Target, the divalent-cation tolerance protein CutA from Deefgea: MTTPTEILIVWCNCPDHATATHLASGLVKEKLAACVNVLPAVESIYHWENRLENATEVPLMIKTTRANYCQLENWLQTHHPYTIAEIIATPVTAGLPAYLNWVRTATAENI

Starting binder, an 81-residue minibinder: MISFARLDPYVRSLYESYLRRGGSPRLALAVLKILLQEEYYDEAAEFYREAIRRHPRNEDVREYGRRIREALRRERRRRQQ

Folding the sequences together gives this model.
Amino acid sequence: MTTPTEILIVWCNCPDHATATHLASGLVKEKLAACVNVLPAVESIYHWENRLENATEVPLMIKTTRANYCQLENWLQTHHPYTIAEIIATPVTAGLPAYLNWVRTATAENI
Amino acid sequence: MISFARLDPYVRSLYESYLRRGGSPRLALAVLKILLQEEYYDEAAEFYREAIRRHPRNEDVREYGRRIREALRRERRRRQQ
């Protein structure tokens, strides 16, 4: 039986690299994410309005906490260029304790 | 008539991606959203004319015509205060 993790990996695809770096910087500046990796571009294949679409997208790999997720999601919906942004989260089930603790402190509200 | 040169580099890059990649409706909507959100209302109006020409039957693109008109009206009222 696995205890729910406090740390999440959030995935979000962007239309180009400039969007990806803009969003990544914003998330870190707002302390909604401890770290965001801007990955190499991918080819996204999907149906949209009865058409098979093929788009180049730049993925973000976002490290954050469960506590920040709702605020992070709202921030992304506001700032992401797409009306329906691809935002999904997976729990971190194991990790280096010092690193996981860093994610918590980097996204905690400092007083 | 209206220069896109004054856009923040990120916003201009998104617009250029739209042009370079064949002008998909999803990218058109992305450009329109960000131009309005960043308050580039004149540029939004100019881009809208191109977007509607390329996507005349797209309901979401057409709705931006109303939203841009409303935003321009609000901007004019703010300037008069």

The site on the target comprised helical residues (A18, T19, H22 and Q77 to H79), strand residues (Y46 and A55 to E57) and two loop segments, P15 to D16 and H80 to I84. The binder met it with Y10, L14, S17 and R21 from helix 1 and with R26, A30, K33, I34 and Q37 from helix 2. All structures and binding outcomes here were computed, and none was measured. Each candidate was made from the incumbent, the best design up to that point, and compared with it.

With A30I, predicted affinity fell sharply. The binder's A30, in helix 2, had rested against target P81 and Y82, whereas the isoleucine candidate could not be placed on the target with confidence. A branched side chain probably needed more room than this close approach to the loop allowed. The starting design remained the incumbent.

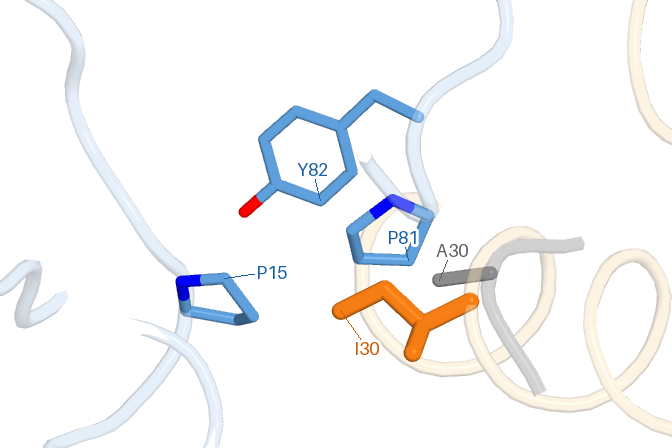
A30I beside target P15, P81 and Y82, with the old side chain in gray, the new one in orange and target residues in blue. Each close-up shows one of several predicted models, with close polar atoms joined by dashes; the description keeps to bonds found in a majority of the models.

L14Q gave a much poorer predicted binder. The leucine in helix 1 had lain against target P15 and P81, and no reliable complex emerged with glutamine. Proline rings offer a largely nonpolar surface, which a polar amide would be expected to cover less well. The change was dropped.

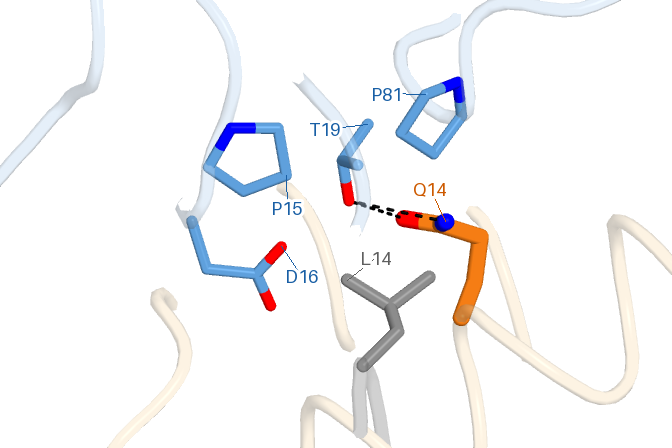
L14Q with target P15, D16, T19 and P81.

The modelled interface improved with P25L. The binder's P25, early in helix 2, had made no consistent contact, while leucine reached target E49. A hydrocarbon side chain is no natural partner for a carboxylate, so the gain may have owed as much to freeing the backbone from proline as to this contact. The candidate became the incumbent.

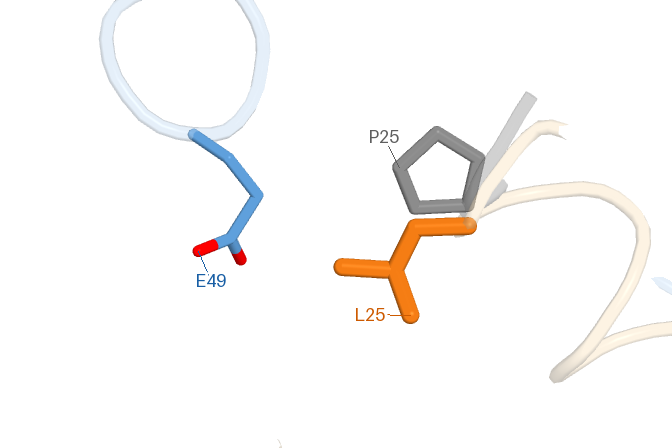
P25L near target E49.

R26F and L27M together sent computed binding far down. In the incumbent, R26 had hydrogen-bonded to target Y46 and the backbone of I84 and leaned against W48 and Y82, while the binder's L27 only grazed target P15 and Y82. The candidate had no dependable binding pose. Phenylalanine cannot supply arginine's hydrogen bonds, which made it the likelier cause, but the changes were not tested apart. Neither was kept.

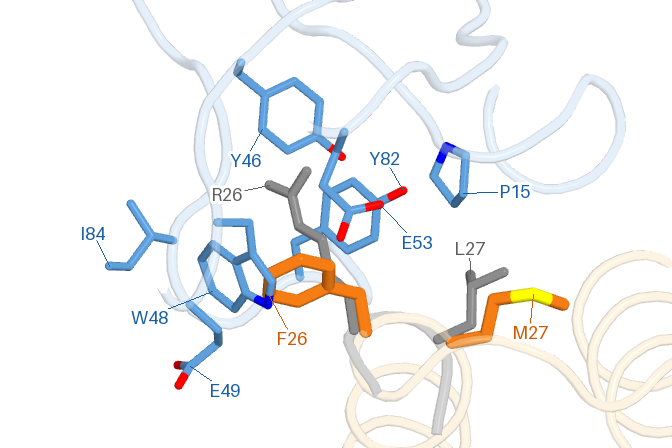
R26F and L27M, laid onto the earlier design's pose, with target P15, Y46, W48, E49, E53, Y82 and I84.

The Y10W candidate was predicted to bind better. In the incumbent, this tyrosine of helix 1 had touched target H22, and tryptophan extended the contact to A18 and T19. The larger indole ring presumably covered more of the exposed face of that target helix. W10 was carried forward alongside L25.

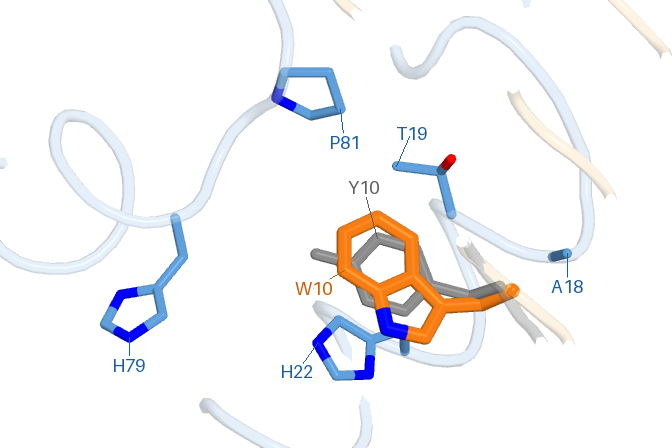
Y10W with target A18, T19, H22, H79 and P81.

A30R made the modelled interface deteriorate severely. Alanine's fit against target P81 and Y82 gave way to a complex too uncertain to interpret. Arginine and isoleucine differ greatly in chemistry but are both much larger than alanine, which pointed to space as the constraint. A30 stayed.

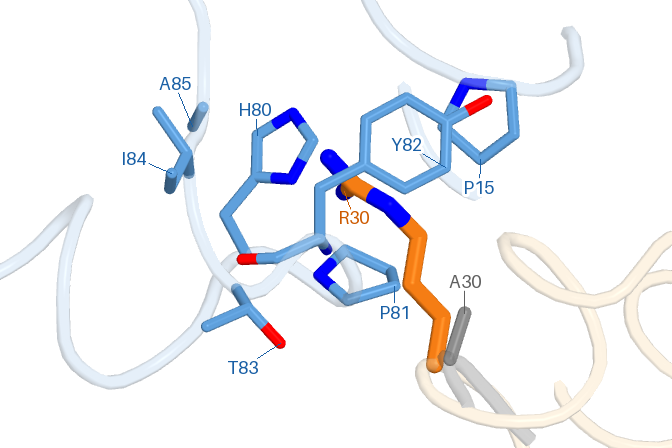
A30R, laid onto the earlier design's pose, with target P15 and H80 to A85.

Predicted affinity dropped steeply with K33I. The lysine in helix 2 had donated hydrogen bonds to the backbone of target Q77 and H80, whereas isoleucine simply lay against P81 and T83. Elsewhere, the binder's L14 lost target P81 and its R26 lost the bond to the I84 backbone. Carbonyls at the end of a helix are good partners for a positive amine, and nonpolar contact apparently could not replace that pairing. The incumbent was unchanged.

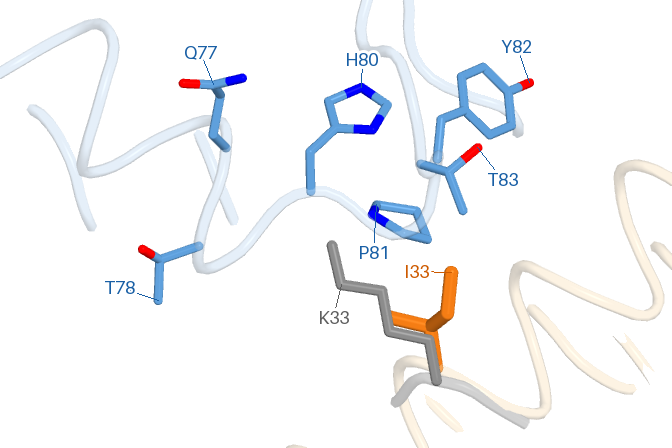
K33I with target Q77, T78 and H80 to T83.

S17T combined with Q37L produced a better predicted binder. In helix 1, threonine preserved serine's hydrogen bond to target D16. In helix 2, leucine traded glutamine's bond to the target T78 backbone for nonpolar contact with T78 and H79. The binder's K33 picked up a bond to that same backbone and R21 settled against target T56, although R26 lost its bond to the I84 backbone. Leucine may have added buried surface while lysine took over the polar role, but neither change could be credited alone. Both entered the incumbent.

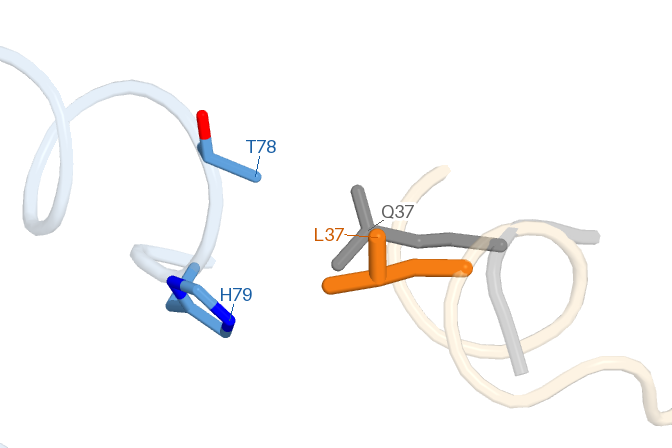
Q37L with target T78 and H79.

L25K left computed binding about level. The binder's L25 no longer held a consistent target contact in this incumbent. Lysine formed a salt bridge with target E49, and the binder's T17 gained contact with target D16. An exposed ion pair competes with water, which may explain why complementary charge brought no clear benefit. L25 was retained.

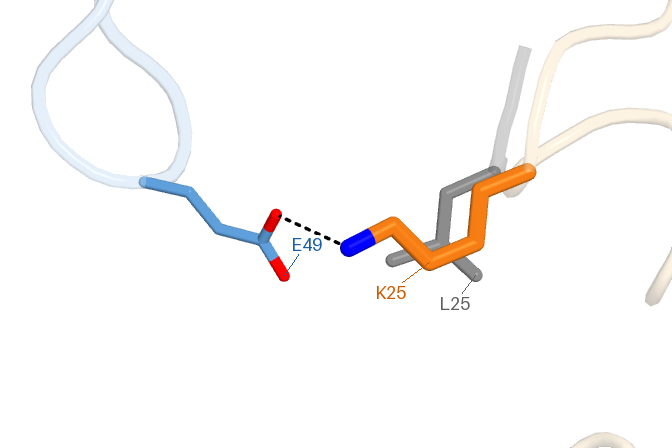
L25K near target E49.

With A28L, predicted affinity was essentially unchanged. Neither alanine nor leucine at this position of helix 2 made a lasting contact with the target, so the added bulk seemed to be tolerated without contributing. The change was not adopted.

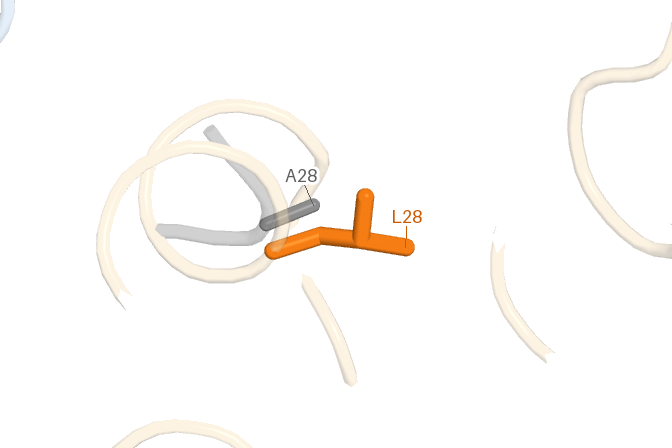
A28L, with no target residue close enough to be drawn.

The candidate carrying L14Q and L27A was predicted to bind far worse. Q14 still touched target P81 and hydrogen-bonded to T19, but it gave up P15, and A27 lost leucine's glancing contact with target P15 and Y82. The binder's R21 gained a bond to target Y82 while losing its bond to the P15 backbone and its packing against T56. A new bond from binder S13 to target D16 did not make up the difference. Since L14Q alone had been very costly earlier, it was a plausible cause here, and the effect of L27A stayed unresolved. Both were discarded.

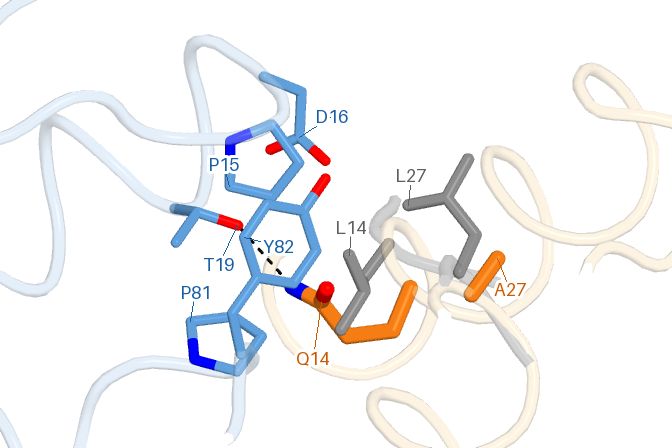
L14Q and L27A with target P15, D16, T19, P81 and Y82.

L25M made no appreciable difference to the modelled interface. Methionine, like the leucine it replaced, had no persistent partner on the target. The similar results for leucine, lysine and methionine suggested that the earlier gain at binder position 25 came from removing proline, although the contacts could not establish this. The incumbent stood.

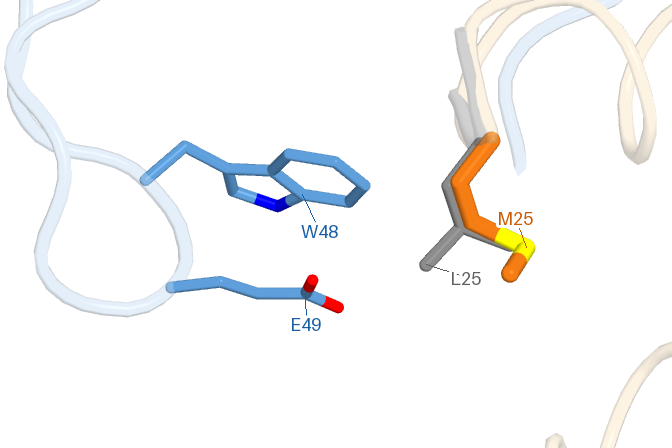
L25M near target W48 and E49.

Computed binding went down heavily with R21T and A30M. R21 had reached from helix 1 to the backbone of target P15 and T56, and the short threonine made no steady contact at all. M30 kept target P81 and Y82 and added P15. The binder's T17 lost its bond to target D16, while K33 exchanged the T78 backbone for that of Y82. Lost anchoring and crowding at position 30 were both plausible and could not be separated. The pair was rejected.

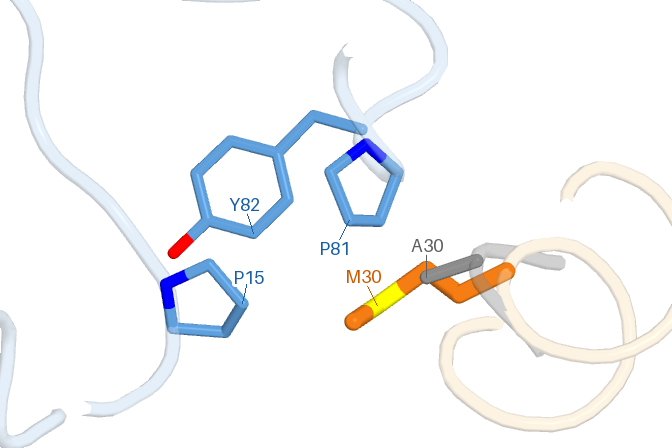
A30M with target P15, P81 and Y82.

L14P with K33M was a far poorer predicted binder. The changes removed the leucine covering target P15 and P81 and the lysine bonded to the backbone of target Q77, T78 and H80, and the resulting pose was unreliable. Proline tends to disrupt the middle of a helix, and methionine has no amine to donate hydrogen bonds, so either could have been responsible. Neither was carried forward.

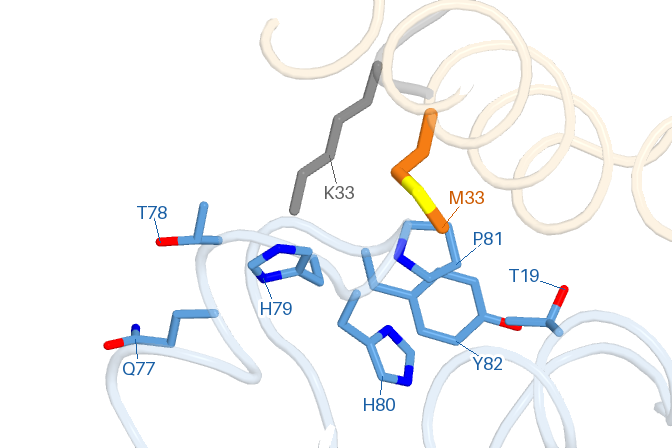
K33M with target T19 and Q77 to Y82.

Under L14A, the modelled interface deteriorated markedly. Alanine lost leucine's contacts with target P15 and P81 and only brushed D16 and T19, although the binder's K33 gained contact with target H80. Because alanine is nonpolar and suits a helix, the result suggested that position 14 also needed enough bulk to reach the prolines. L14 was kept.

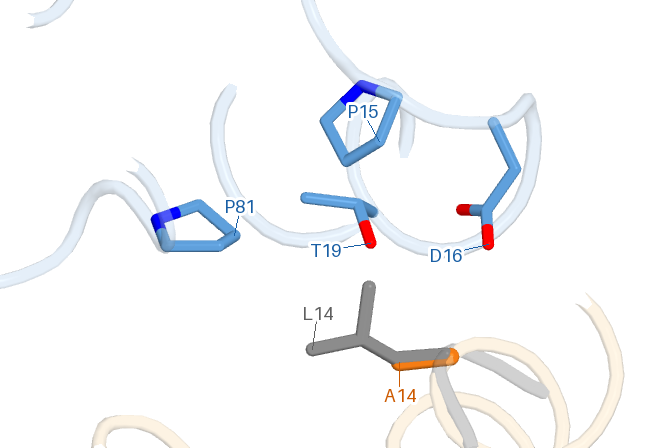
L14A with target P15, D16, T19 and P81.

I34V was predicted to bind about as well as the incumbent. Valine in helix 2 maintained isoleucine's contact with target P81, so the extra carbon appeared dispensable. I34 remained in place.

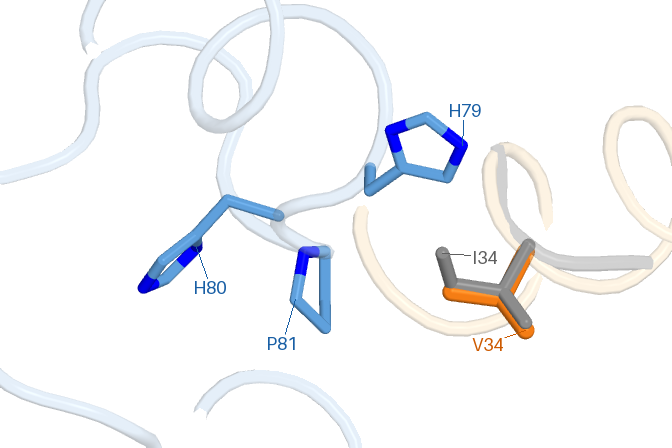
I34V with target H79, H80 and P81.

The best design overall carried Y10W, S17T, P25L and Q37L. It was predicted to bind far better than the start, and its interface was modelled with confidence.

Final binder: MISFARLDPWVRSLYETYLRRGGSLRLALAVLKILLLEEYYDEAAEFYREAIRRHPRNEDVREYGRRIREALRRERRRRQQ

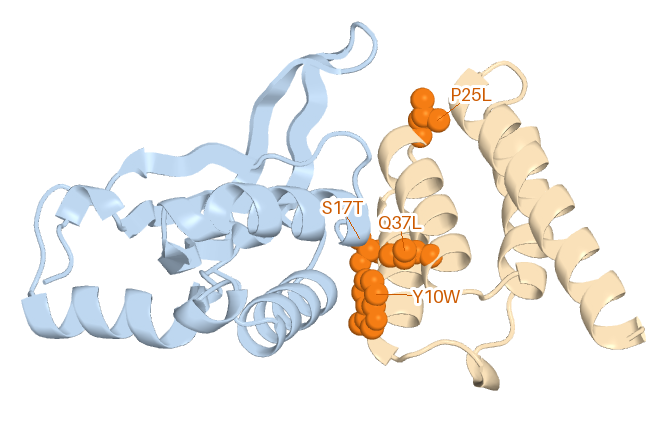
The whole final complex, with the target in pale blue, the binder in pale orange and side chains that differ from the start as orange spheres.

The predictions favored a close nonpolar fit around target P15, P81 and Y82, with leucine at binder position 14, a small alanine at 30 and isoleucine or valine at 34. At the edge of that patch they favored tryptophan at 10, against target A18, T19 and H22. Leucine at 37, against target T78 and H79, was favored jointly with threonine at 17, which bonded to target D16.

They also favored keeping the binder's long, positively charged hydrogen-bond donors. K33 engaged the backbone of target Q77, T78 and H80, R21 the backbone of target P15 and T56, and R26 the side chains of target Y46 and E57. The evidence was most direct for K33, since each arginine was replaced only alongside another change. Position 25 accepted leucine, lysine or methionine, and position 28 alanine or leucine. The predictions argued against proline at 25, added bulk at 30, a small or polar residue at 14 and a nonpolar replacement for K33.